The target was a bacterial arsenate reductase, an enzyme that reduces arsenate to arsenite. Its site was a mostly helical surface, and the binder was an antibody Fv. All structures and binding outcomes described here came from computation, not measurement.

Target sequence: MQKITIYHNPQCSKSRKTLEILQNKGLDPVIIEYLKTPLNMEQLNALRSHFALEDFVRTNEPIFQELGLSLDNEAQVLQAMLKEPRLMQRPIVTLKDKAIIGRPPENVLALIVE

Starting Fv: VH: QVQLVQSGAEVKKPGSSVKVSCKASGGSIRDYNISWVRQAPGQGLEWMGWIIPYYDLTNYAQKFQGRVIITADESSNTAYMELNSLKSEDTAVYYCAKAKPDYDYYYRVSFNGGFDIWGQGTMVTVSS VL: DIVLTQTPLSLPVSLGDQASISCRSSQSVVFSSGNTYLHWYLQKPGQSPKLLIYKVSNRASGVPDRFSGSGSGTDFTLKISRVEAEDLGVYFCSQSGNTGHYTFGAGTKLELK

Numbering runs sequentially along each chain. Binder residues are marked VH or VL, and unmarked residues belong to the target. The site comprised helical P62, I63, Q65, E66, L67, Q76, Q79, A80 and K83, with G68, L69 and E84 in loops. At the start, CDR-H2 lay against L67, Q76, Q79, K83 and E84, while CDR-L1 met P62, Q65 and E66. CDR-H3 reached E66 and nearby R86.

The first mutant combined VH W50M and N59F with VL S32T and Y37E, and was inferior to the starting design by the score. Originally, VH W50 rested on L67, VH N59 grazed L67 and G68, and VL S32 and VL Y37 hydrogen-bonded to Q65 and E66, respectively. The mutant could not be placed reliably, so its contacts were unknown. A new carboxylate beside E66 may have been repelled, but no substitution could be singled out.

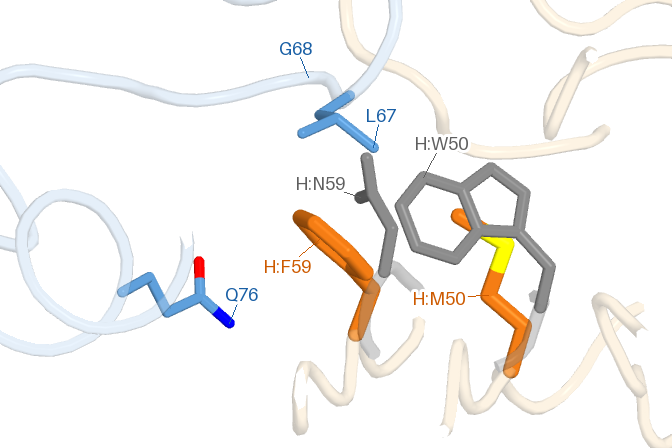
VH N59F and W50M near L67, G68 and Q76, with old side chains gray, new ones orange and target residues blue. Each close-up shows one of several predicted models, with close polar atoms joined by dashes; the discussion ignores those that don't recur across predictions.

VH Y55D with L57R was predicted to weaken binding greatly. VH Y55 had packed against L67, K83 and E84 and hydrogen-bonded to E84, while VH L57 had covered L67 and Q76. No dependable pose emerged. Charged groups plausibly suited the nonpolar L67 poorly, and aspartate could also have repelled E84.

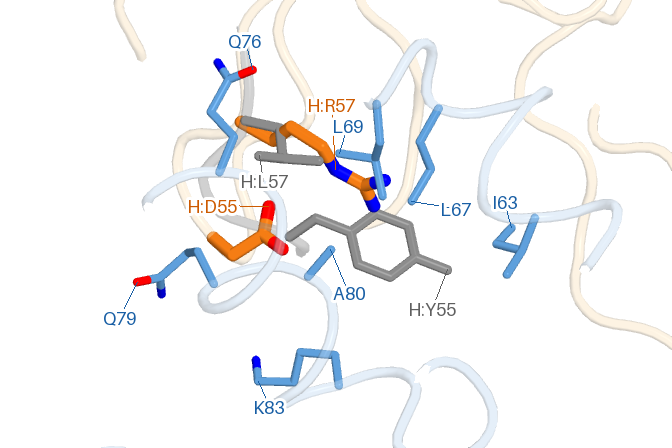
VH Y55D and L57R laid onto the earlier design's pose, with target residues including L67, Q76 and K83.

A large decrease in predicted affinity followed VH Y54N, D56N and R108K together with VL Y37L. VH Y54 had contacted K83, VH D56 had touched Q79, and VH R108 had lain against the similarly charged R86. Leucine could not supply the hydrogen bond from VL Y37 to E66, and lysine retained the positive charge near R86. The pose was uncertain, however, and the cause remained open.

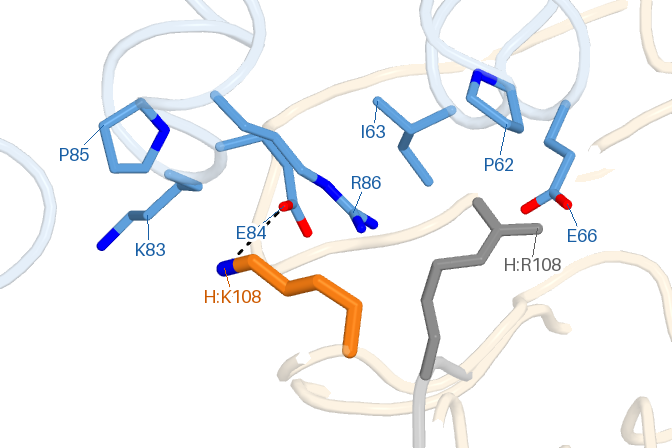
VH R108K with target residues including E66, E84 and R86.

VH Y54F alone left predicted binding essentially unchanged. Like tyrosine, phenylalanine packed on K83 and kept the backbone hydrogen bond to it. The hydroxyl thus seemed dispensable, as befits a ring lying against the hydrocarbon part of a lysine. The starting design was retained.

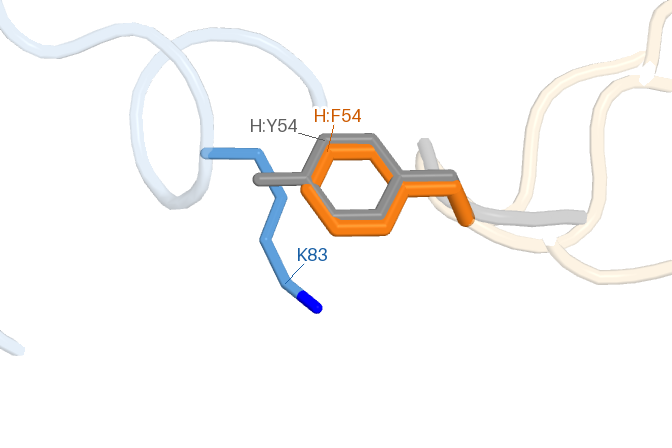
VH Y54F beside K83.

VH Y55W plus T58I was expected to hurt badly. The model found no convincing arrangement for this mutant. VH T58 had bonded to Q76 through its backbone, which isoleucine could in principle also do. Tryptophan may have been too bulky for the space among L67, K83 and E84, though the two effects were not separated.

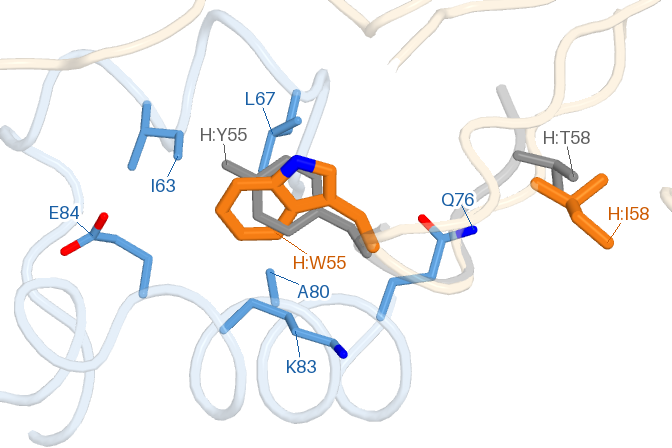
VH Y55W and T58I with target residues including L67, Q76, K83 and E84.

By itself, VH Y55I was far inferior by the score. It too lacked a trustworthy pose, and here a single substitution was responsible. Hydrophobicity alone apparently could not replace tyrosine, which offered both a flat ring for packing and a hydroxyl able to bond to E84.

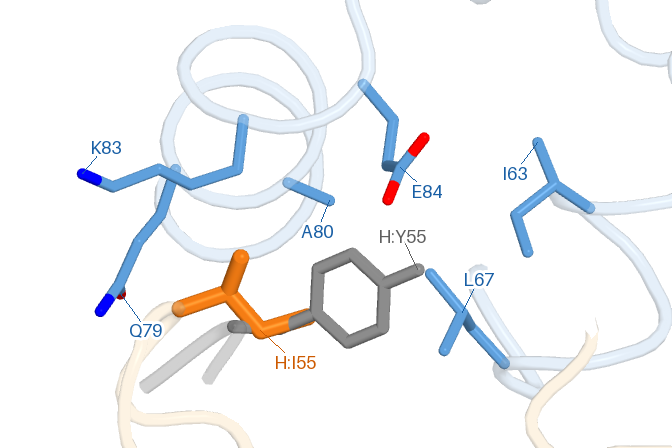
VH Y55I with target residues including L67, K83 and E84.

VH P53R was predicted to strengthen binding and became the best design so far. Neither residue at this CDR-H2 position touched the target consistently. Nearby, VH L57 gained packing on Q79, while VH Y54 lost its backbone bond to K83. Removing proline may have let the loop settle differently, but the contacts did not clearly explain the gain.

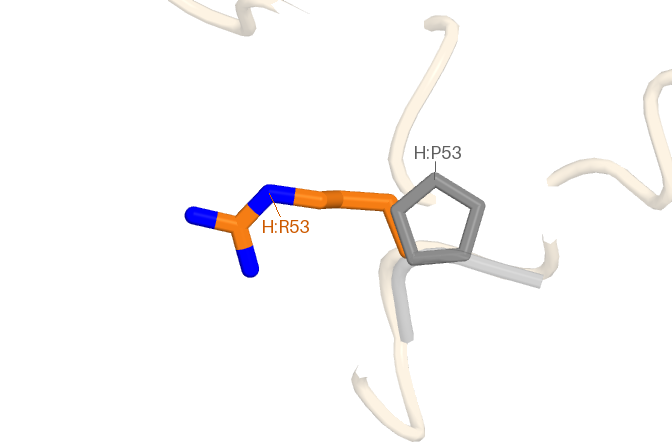
VH P53R, with no target residue close enough to draw.

Adding VH Y54F, D104Y and Y106G and VL H101R increased predicted affinity, and all were carried forward. VH F54 regained the backbone bond to K83. In CDR-H3, VH Y104 packed on P62, where aspartate had made no lasting contact; aromatic rings often pair well with proline. VH position 106 and VL position 101 still had no stable contact. Around E66, VH N112 traded packing for another hydrogen bond, and VL Y37 added packing. The benefit could be assigned only to the set.

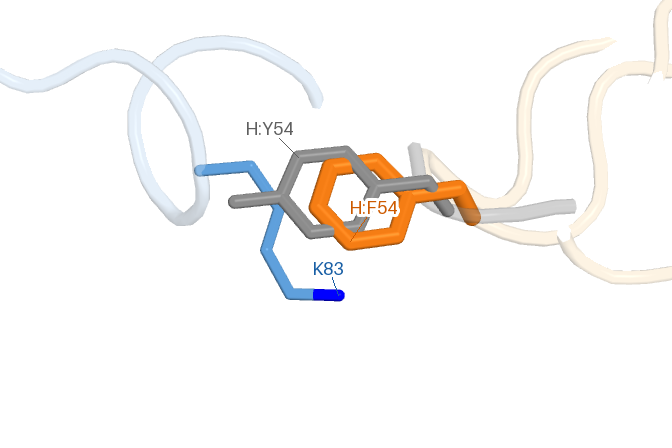
VH Y54F next to K83.

VH F54Y with VL F31K was predicted to diminish binding relative to this new best design. VL F31 had packed on Q65 and E66, whereas lysine formed a salt bridge with E66. Meanwhile, VL Y37 lost its hold on E66, VL S32 lost a backbone bond to Q65, and VH Y54 kept only its packing on K83. The salt bridge seemingly did not compensate for these losses.

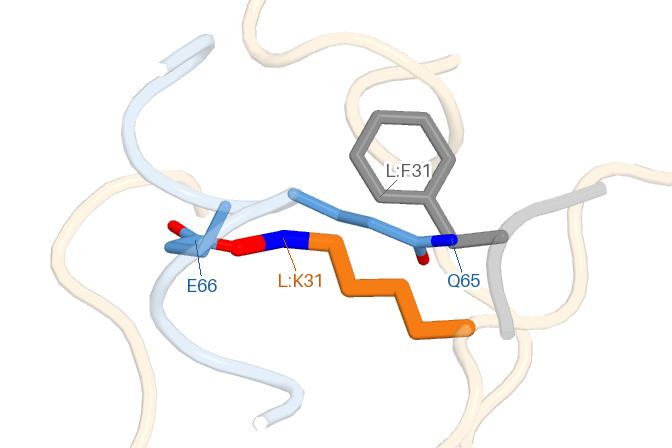
VL F31K beside Q65 and E66.

The mutant carrying VH Y55S and Y107R scored as markedly inferior. Its position on the target was unresolved. Serine was probably too short to reproduce the packing and E84 bond of VH Y55, consistent with the other replacements there. VH Y107 had only brushed R86, but arginine could have added repulsion.

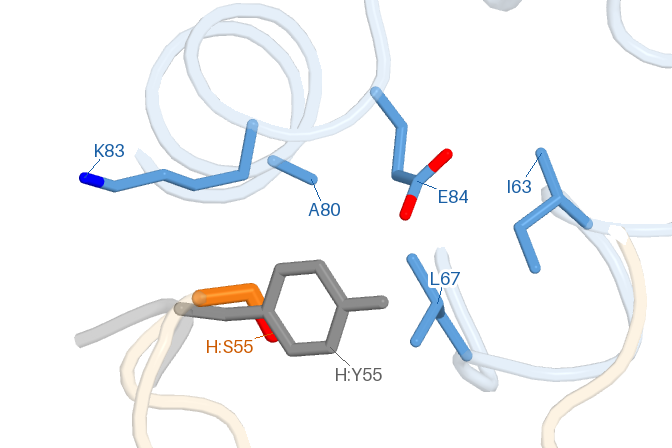
VH Y55S with target residues including L67, K83 and E84.

Predicted affinity decreased with VH L57V. Leucine had spanned L67, Q76 and Q79, but the shorter valine reached only Q76. VL Y37 also lost its contacts with E66, although VH F111 gained a backbone bond there. Side-chain reach appeared to matter at this position.

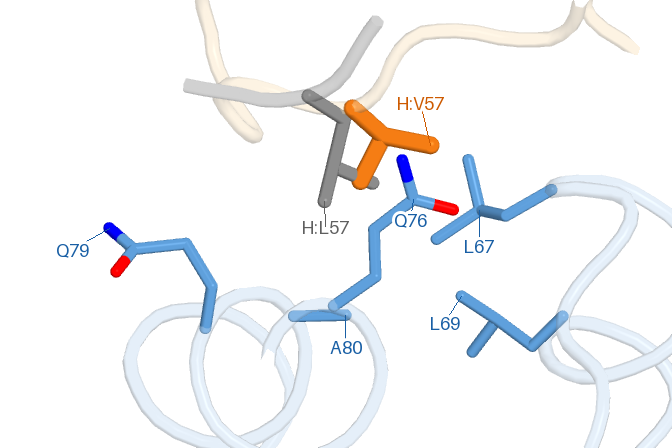
VH L57V with target residues including L67, Q76 and Q79.

Together, VH F54S and Y104R were predicted to weaken binding sharply. Serine gave up the contacts with K83, and arginine gave up the one with P62. Also lost were VH D56 packing on Q79, VL F31 packing on Q65 and a VH N112 bond to E66. Removing both rings may have loosened the wider interface.

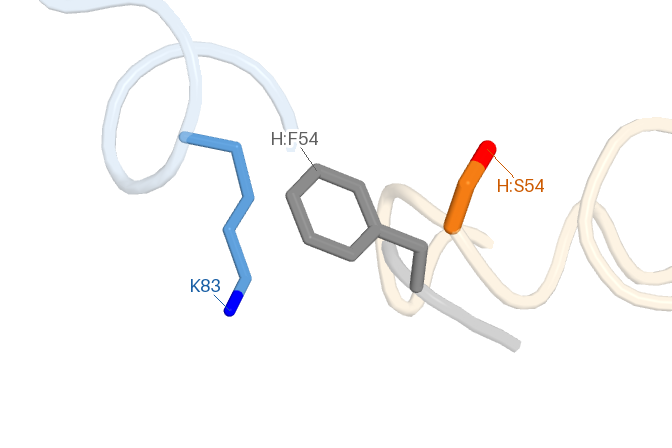
VH F54S near K83.

VH Y105K was expected to hurt binding. This tyrosine had also packed on P62, while lysine found no regular partner, and VH N112 lost a bond to E66. The result suggested that P62 was better served by a ring than by a flexible, charged side chain.

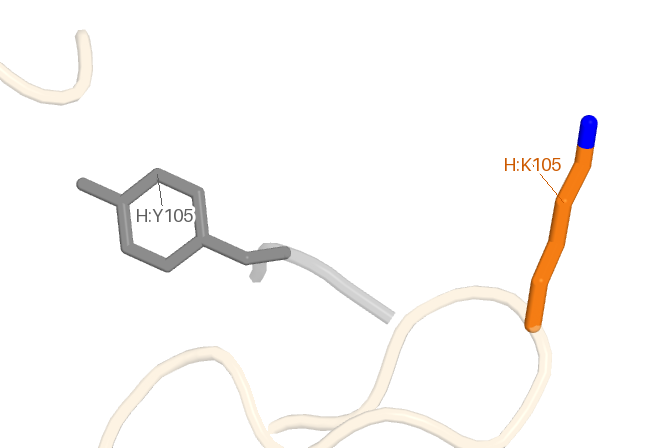
VH Y105K, with the old binder laid onto the new pose and no target residue close enough to draw.

VL V30L with S96V was predicted to boost binding substantially, giving a new best design so far. VL L30 just reached Q65, which valine had not steadily touched, and CDR-L3 position 96 made no persistent contact before or after. VL N98 gained a hydrogen bond to Q65, while VL S32 lost one and VH L57 came off L67. These modest shifts did not account for so large a gain, which may have reflected altered loop support.

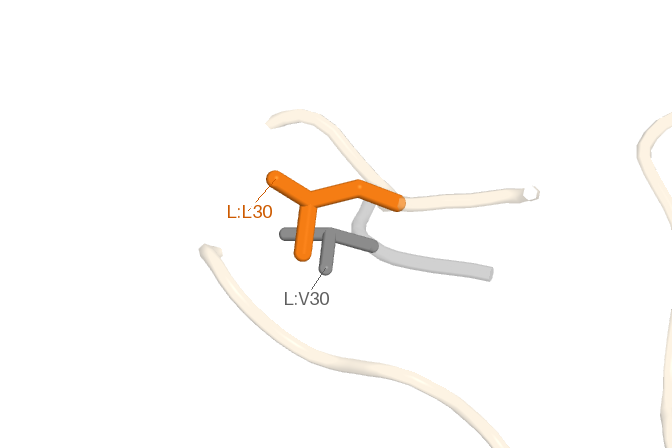
VL V30L, with no target residue near enough to show.

On that background, VH L57T greatly decreased predicted affinity. Leucine had packed on Q76 and Q79, and threonine retained only Q76. As with valine, a short, beta-branched side chain seemed unable to span the helix surface, and polarity may have added a cost.

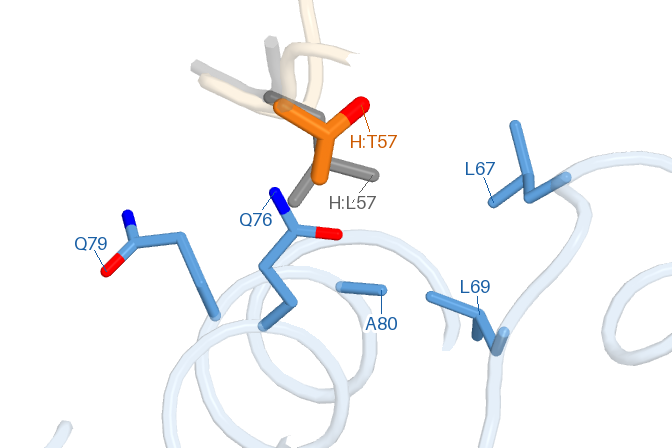
VH L57T with target residues including L67, Q76 and Q79.

The best design overall carried VH P53R, Y54F, D104Y and Y106G with VL V30L, S96V and H101R. It was far superior to the start by the score, and its interface was modelled with confidence.

Final Fv: VH: QVQLVQSGAEVKKPGSSVKVSCKASGGSIRDYNISWVRQAPGQGLEWMGWIIRFYDLTNYAQKFQGRVIITADESSNTAYMELNSLKSEDTAVYYCAKAKPDYYYGYRVSFNGGFDIWGQGTMVTVSS VL: DIVLTQTPLSLPVSLGDQASISCRSSQSVLFSSGNTYLHWYLQKPGQSPKLLIYKVSNRASGVPDRFSGSGSGTDFTLKISRVEAEDLGVYFCSQVGNTGRYTFGAGTKLELK

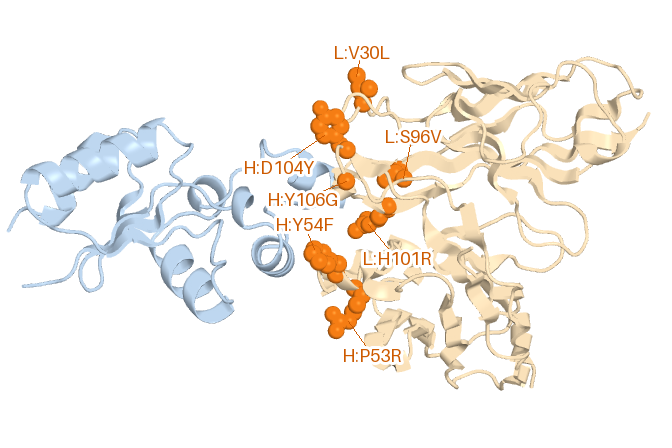
The final complex, with the target pale blue, the binder pale orange and side chains that differ from the start as orange spheres.

For this target, the predictions favored tyrosine at VH 55 against L67, K83 and E84, an aromatic ring at VH 54 on K83, and leucine at VH 57 across Q76 and Q79. They favored neutral hydrogen-bonding groups around E66 (VH S110 and N112, VL S33 and Y37) and Q65 (VL N98 and the VL S32 backbone), with VL F31 packing on both and VH F111 on L67. Tyrosines at VH 104 and 105 were also preferred, though their P62 contacts were not evident in the final interface. Substitutions with little direct contact were worth exploring too. The predictions argued against replacing VH Y55, shortening VH L57, or exchanging interface rings for charged side chains, even when a salt bridge resulted.